A nanobody against a C39 peptidase domain protein

The target is a cysteine peptidase family C39 domain-containing protein from Fundidesulfovibrio agrisoli, and the binder is a 118-residue nanobody. Structures and binding effects alike are computed, not measured, and may be mistaken.

Target: MTQFQLNSGLICYVLVARHFHEDITPESLVHKYSIVESNLDPSVLVRIAREGGFKCKMATLDWKKLFRVGEAFPIIARFNDGRYVILSGVRGEAQSGDVALIDPSSGNYQFQFYTREQLEAAWSGQAMMI

Starting design: EVQLQASGGGLVQPGGSLRLSCAASGITFSDYAMSWYRQAPGKQREVVATIFSSGFAFYQDSVEGRFTISRDMAKNTVYLQMNSLKPEDTAVYFCNADLGGSNRREYWGQGTQVTVSS

Predicted starting complex, target first:
């Protein structure tokens, strides 16, 4: 895989930006911001998004809040190991439901479905909301 | 009893349009991921588009920009607007509702045939 696949935060941002019909590439951002790190600091990612024209902020979410955020999806989540994923939506209710996510670091841009236990094992709630 | 009734298929020329409908009873859309799948003869069934309760929609690359999934909450109906149809879109199309989680329940509608041919 190329360098931009190691930058899961940039890939998440690009995929969300394309959802809102912006025509950008991870390569253009790597060049523009001289990015060499695979684990992008959240403050850098927020700055990139804001300079790209998005209103975004960091927030702390939890499992129950994911079932209450409604149209706030997609959400960029930073997992405990430093990877970024896109939380795309939820199914069911908080007691028994799951969350759909796209993990760019897996090399597979298909949805995965995490239970509460799986998500809480990997994620402490750090999110960038656009 | 949960029922998903798909309709709107037919024969259309390349470049044409169709709108598929999936009327649901026995469920509310807010708890389910709603999807359209398709299956061409001799091929595996594949997801075409999915819409989550949040309103977020996701599409297979081959249909991005040509197909739009949407829903009408008042009619409890999911739609697939198919524009710029190509012969390779020929398939039986199925709607799907998937609750997910530990109580996962998945429901399928009957297929509706879409044929794109000159």

Numbering is sequential along each chain, not by an antibody scheme. At the start, the binder's CDR2 loop lays F52, F56 and F58 across a patch that includes target H19, P74, S88, A100, I102 and F111. CDR1 and CDR3 meet the target around R91, which forms a salt bridge with binder D98. The target has its own D98, so keep the chains apart. Each step alters the working design, the best so far, and is compared with it.

Step 1. The substitutions are A33V in CDR1, where alanine rests on target R91, and F58I in CDR2, where phenylalanine lies against target I102 and F111. The variant is predicted to bind far more tightly and becomes the working design. V33 meets target F111 and F113, while I58 nestles among target L15, I102 and Y109. The framework gains contacts with target N108 and R18, although the salt bridge to R91 goes. Branched hydrophobic side chains probably suit these nonpolar surfaces.

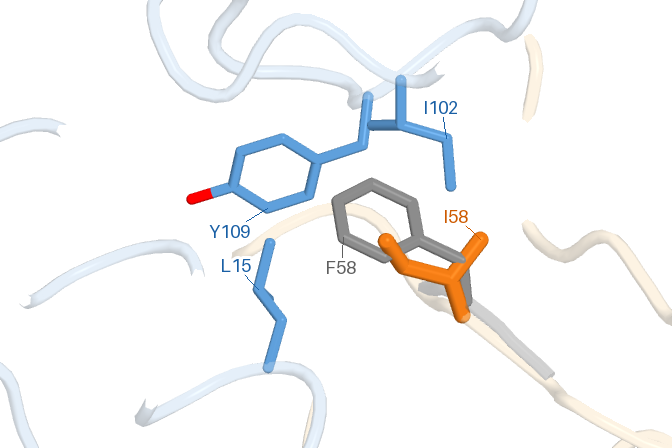
F58I beside target L15, I102 and Y109, with the old binder overlaid on the new pose (old side chain gray, new orange, target residues blue). Only one of the repeated predictions is pictured each time, with dashes for its possible hydrogen bonds; a bond that most other predictions lack is treated as absent in the text.

Step 2. S54T and G55P alter CDR2, where S54 hydrogen-bonds to the backbone of target S88 and G55 grazes target H19. The pair is predicted to be tolerated, with no real change, and the working design stays. T54 only brushes target F73 and S88, and P55 still grazes H19. Neither that hydrogen bond nor glycine's flexibility seems essential.

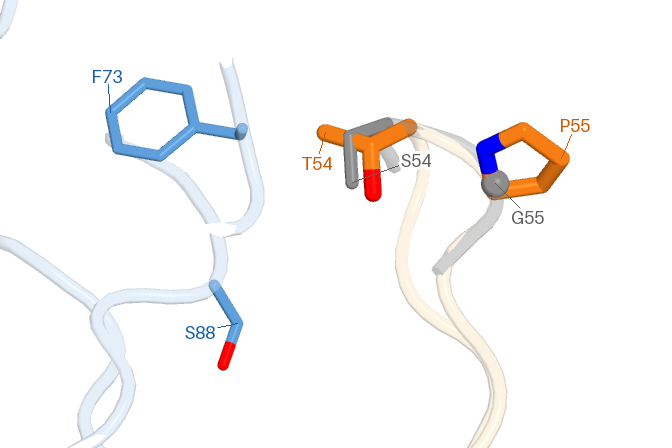
S54T and G55P near target F73 and S88.

Step 3. F52Y and F56W in CDR2 come with G100N in CDR3. F52 covers target S88, A100, I102 and F111; F56 lies against target H19, P74, I86 and S88; G100 makes a backbone hydrogen bond to target R91. By the model, this variant is much less likely to bind, and it is dropped. It has no reliable pose. The enlarged rings may overfill their sites, but the three effects cannot be separated.

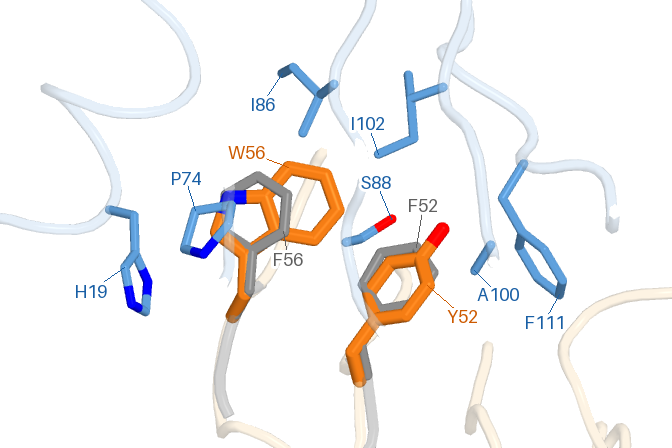
F56W and F52Y, overlaid on the earlier pose, with target H19, P74, S88 and F111.

Step 4. D31Y replaces a CDR1 residue with no lasting target contact, and L99Q a CDR3 residue whose backbone bonds to target R91. A much weaker binder is expected, so neither is kept. Y31 hardly reaches R91, and Q99 retains the backbone bond. Framework contacts with target N108 and Q110 disappear, suggesting that the binder has shifted.

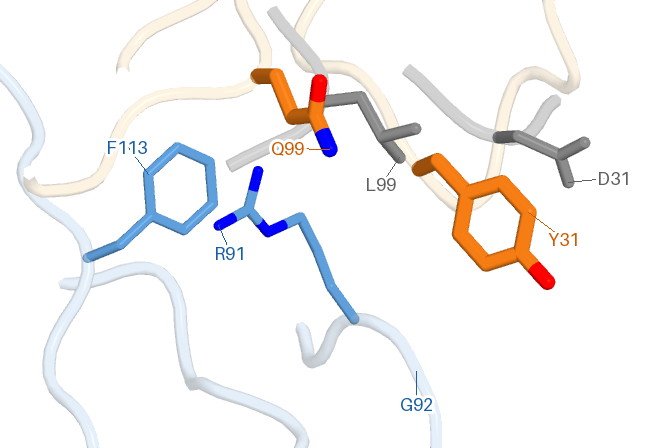
L99Q and D31Y near target R91, G92 and F113.

Step 5. D31Q changes the same free CDR1 position, while F52H replaces the ring over target S88, A100, I102 and F111. Together they are predicted to be very damaging and are discarded. Q31 makes a backbone hydrogen bond to target R91. H52 stays in place but loses target I102, and the framework loses contacts with target N108 and Y109. A smaller, more polar ring may cover this patch poorly, though D31Q could contribute.

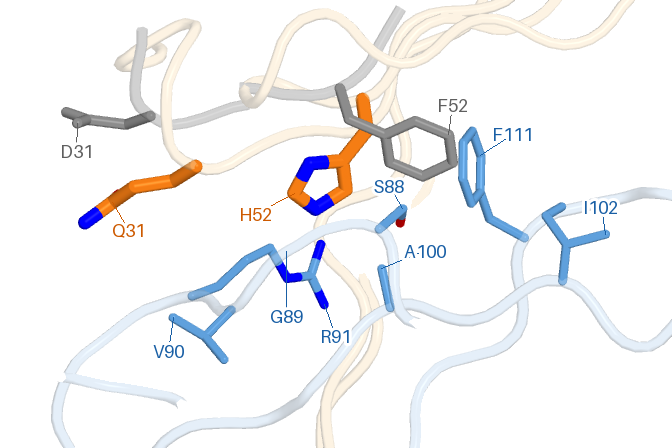
F52H and D31Q with target S88, R91, A100, I102 and F111.

Step 6. S53D changes a CDR2 serine that only skims target V90. This variant is expected to be a stronger binder and becomes the working design. D53 lies against target R91 and forms a salt bridge with it. Binder D31 also gains a backbone bond to R91, and binder D98 reaches target F113. Pairing an acid with the arginine is the likely benefit.

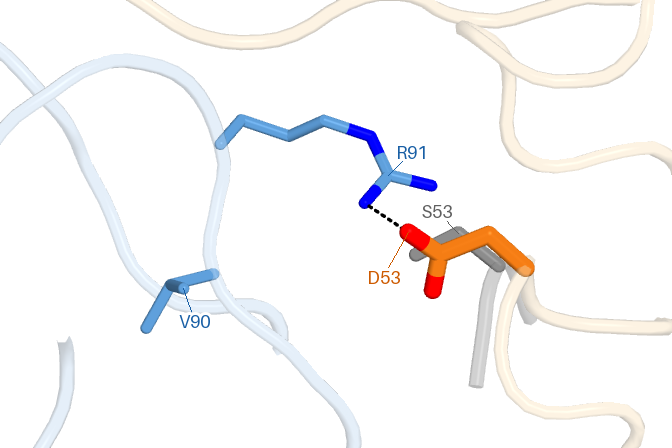
S53D beside target V90 and R91.

Step 7. G55S adds a side chain where CDR2 grazes target H19. Binding is predicted to be weaker, and glycine stays. S55 also just grazes H19, while framework contacts with target N108 and Q110 are lost. The local contacts do not explain this, and since proline was tolerated in step 2, a simple need for glycine does not either.

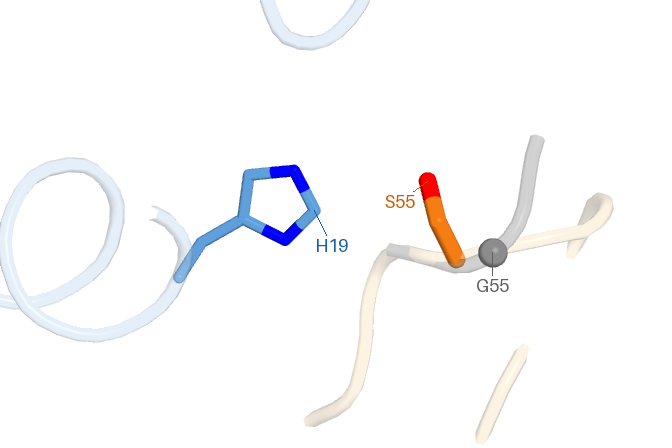
G55S next to target H19.

Step 8. In CDR3, G100K replaces a residue lightly touching target R91, D98 and F113, and S102N one that brushes target S96. The model makes this variant far less likely to bind, and it is set aside. N102 hydrogen-bonds to S96, but K100 and binder R104 now press against R91, which loses its salt bridge to binder D53. Crowding positive charges around the arginine is a plausible cost.

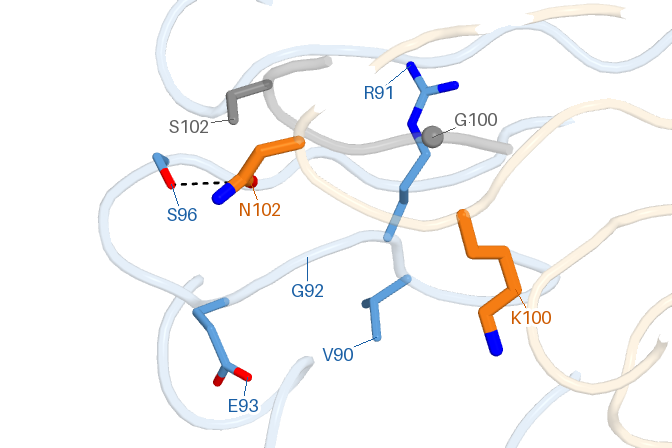
G100K and S102N near target R91 and S96, with the old binder overlaid on the new pose.

Step 9. G100P and G101S replace adjacent CDR3 glycines, the first close to target R91 and the second bonded through its backbone to target D98. The variant is predicted to bind much more weakly and is not kept. P100 rests on R91, and S101 loses the backbone bond. R91 trades binder D53 for binder D98 as its salt-bridge partner, with binder R104 again close by. The loop may need glycine's freedom, though neither position is tested alone.

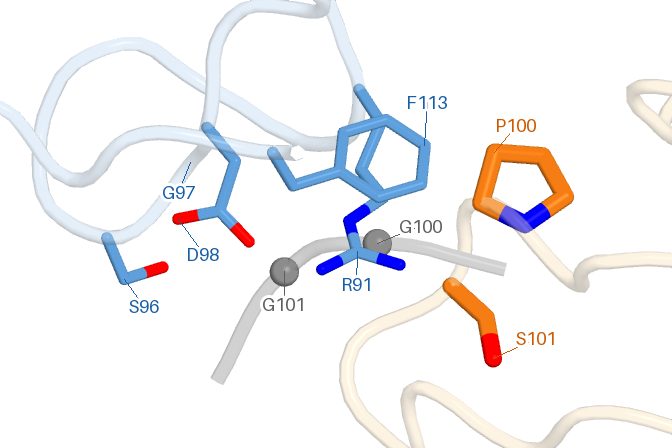
G100P and G101S near target R91, D98 and F113.

Step 10. T50L enlarges a CDR2 residue resting on target F111, and R104Y replaces a CDR3 residue at the edge of target F113. The pair is predicted to be severely damaging and is dropped. The model finds no convincing pose, so contacts cannot show which substitution matters.

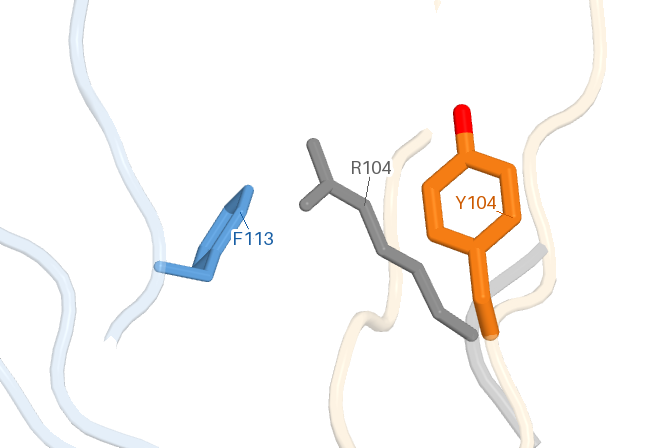
R104Y beside target F113.

Step 11. V33A and D53S restore starting residues, and A57K changes a CDR2 alanine grazing target H19. V33 contacts target F111 and F113, and D53 pairs with target R91. The result is expected to be a weaker binder, so the working design stands. A33 reaches only F111, S53 has no stable contact, and K57 still grazes H19. Losing the salt bridge probably contributes, consistent with step 6.

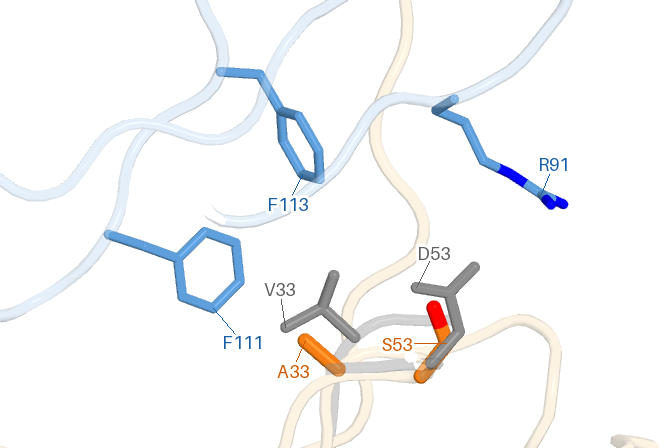
V33A and D53S with target R91, F111 and F113.

Step 12. S35L enlarges a CDR1 residue just within reach of target F111. Weaker binding is predicted, and serine is retained. L35 does pack against F111, but binder D31 loses its bond to target R91 and binder D98 leaves target F113. The extra bulk may displace its neighbours: a new contact need not be a net gain.

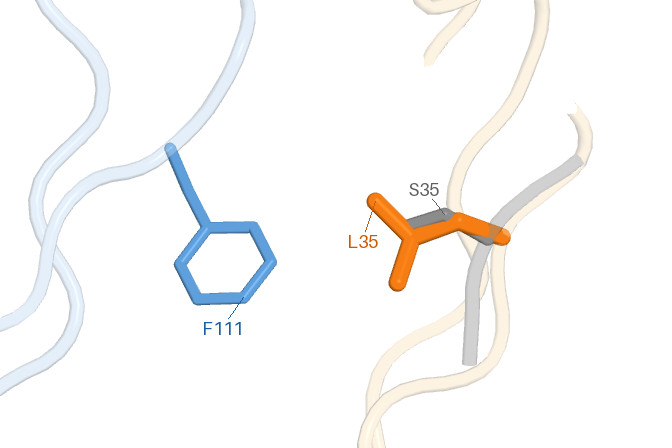
S35L beside target F111.

Step 13. I58F restores the CDR2 phenylalanine where isoleucine meets target L15, I102 and Y109. By the model, the variant is less likely to bind, so I58 stays. F58 touches the same residues, but binder F56 slips off target S88 and binder V47 off target N108. Isoleucine apparently fits better, which supports a share for F58I in the gain of step 1.

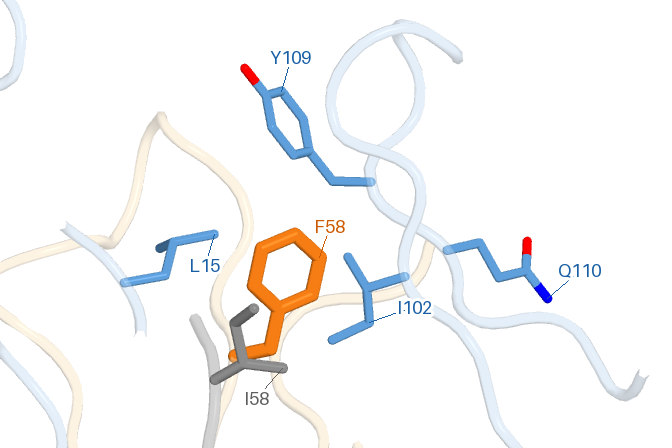
I58F among target L15, I102, Y109 and Q110.

Step 14. F52Y and G55E alter the CDR2 ring over target S88, A100, I102 and F111 and the glycine near target H19. A far weaker binder is expected, and both are rejected. As in step 3, which also included F52Y, no dependable pose emerges. Burying tyrosine's hydroxyl may be costly, but G55E could also be responsible.

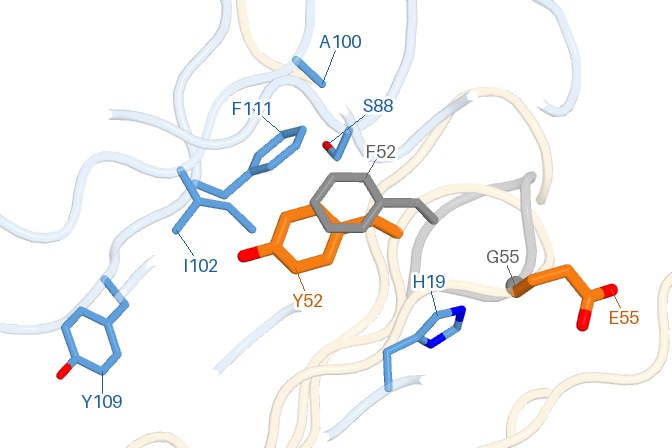
F52Y and G55E with target H19, S88, A100, I102 and F111.

Step 15. F52E alone puts an acid in place of the ring covering target S88, A100, I102 and F111. It is predicted to be highly damaging, and F52 stays. The model cannot place this variant with confidence. Glutamate probably sacrifices hydrophobic packing while bringing charge into a largely nonpolar site.

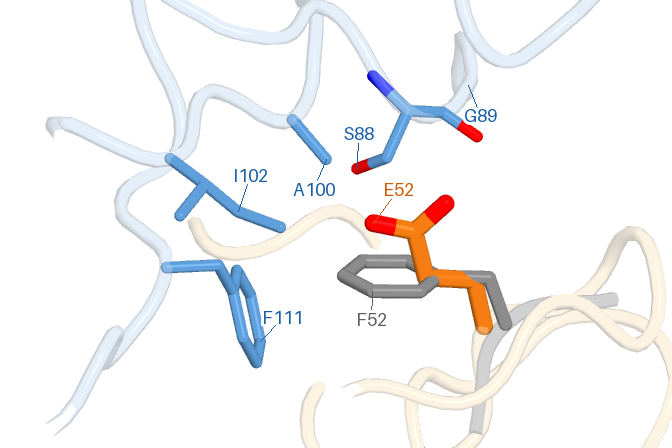
F52E, overlaid on the earlier pose, with target S88, A100, I102 and F111.

Step 16. S54N and A57K change CDR2 residues that now only brush target S88 and H19, respectively. D98R changes the CDR3 aspartate lying against target F111 and F113. The variant is predicted to bind more tightly and becomes the working design. N54 hydrogen-bonds to the S88 backbone, and K57 still grazes H19. R98 keeps the aromatic contacts and bonds to the F111 backbone, while binder R104 gains a salt bridge with target D98. These polar links may explain the gain, but no substitution is isolated.

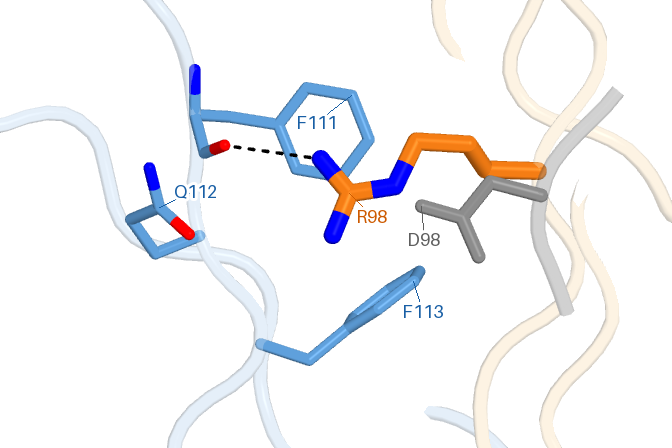
D98R beside target F111, Q112 and F113.

Step 17. V33F enlarges the CDR1 residue on target F111, F56I replaces the CDR2 ring against target H19, P74, I86 and S88, and S102K changes a CDR3 residue skimming target S96. Much weaker binding is predicted, and the variant is discarded. No reliable pose is found. Crowding at position 33 or lost packing at 56 is plausible, but contacts cannot settle it.

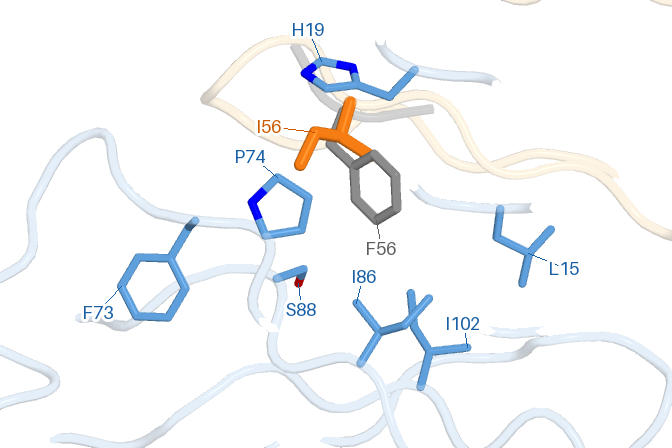
F56I, overlaid on the earlier pose, with target H19, P74, I86 and S88.

The best design overall comes from step 16 and carries A33V, S53D, S54N, A57K, F58I and D98R. It is predicted to bind far more tightly than the start, with a confidently modelled interface.

Final design: EVQLQASGGGLVQPGGSLRLSCAASGITFSDYVMSWYRQAPGKQREVVATIFDNGFKIYQDSVEGRFTISRDMAKNTVYLQMNSLKPEDTAVYFCNARLGGSNRREYWGQGTQVTVSS

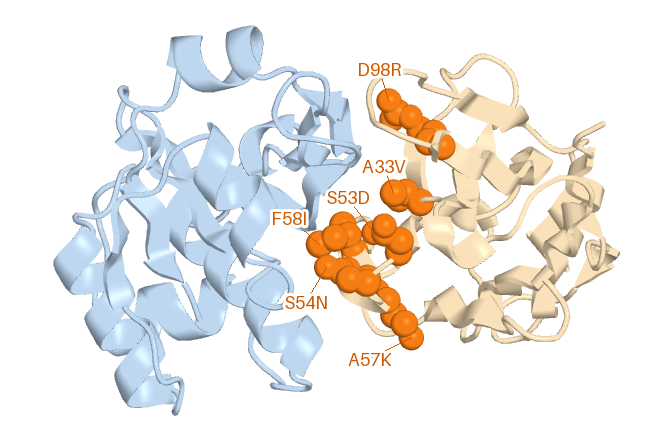
The final complex, with the target pale blue, the binder pale orange and side chains that differ from the start as orange spheres.

For this target, the predictions favor a closely fitted hydrophobic core: binder F52 over target A100, I102 and F111, F56 against target H19, P74 and I86, I58 against target L15 and Y109, and compact V33 and T50 on target F111. Positions 52 and 58 have the most direct support.

Around that core they favor polar partners. Binder N54 and R98 bond to the target backbone, and R104 pairs with target D98. In the framework, Y37 and D61 hydrogen-bond to target Q110 and Y109, and E64 pairs with target R18. An acid at binder position 53 is favored too, although its salt bridge to target R91 is not among the final model's contacts.

The predictions argue against polar or charged replacements for binder F52, leucine at 35, serine at 55 and phenylalanine at 58. Replacing the CDR3 glycines or crowding target R91 with positive charge also looks unfavorable, though that evidence comes only from combined substitutions.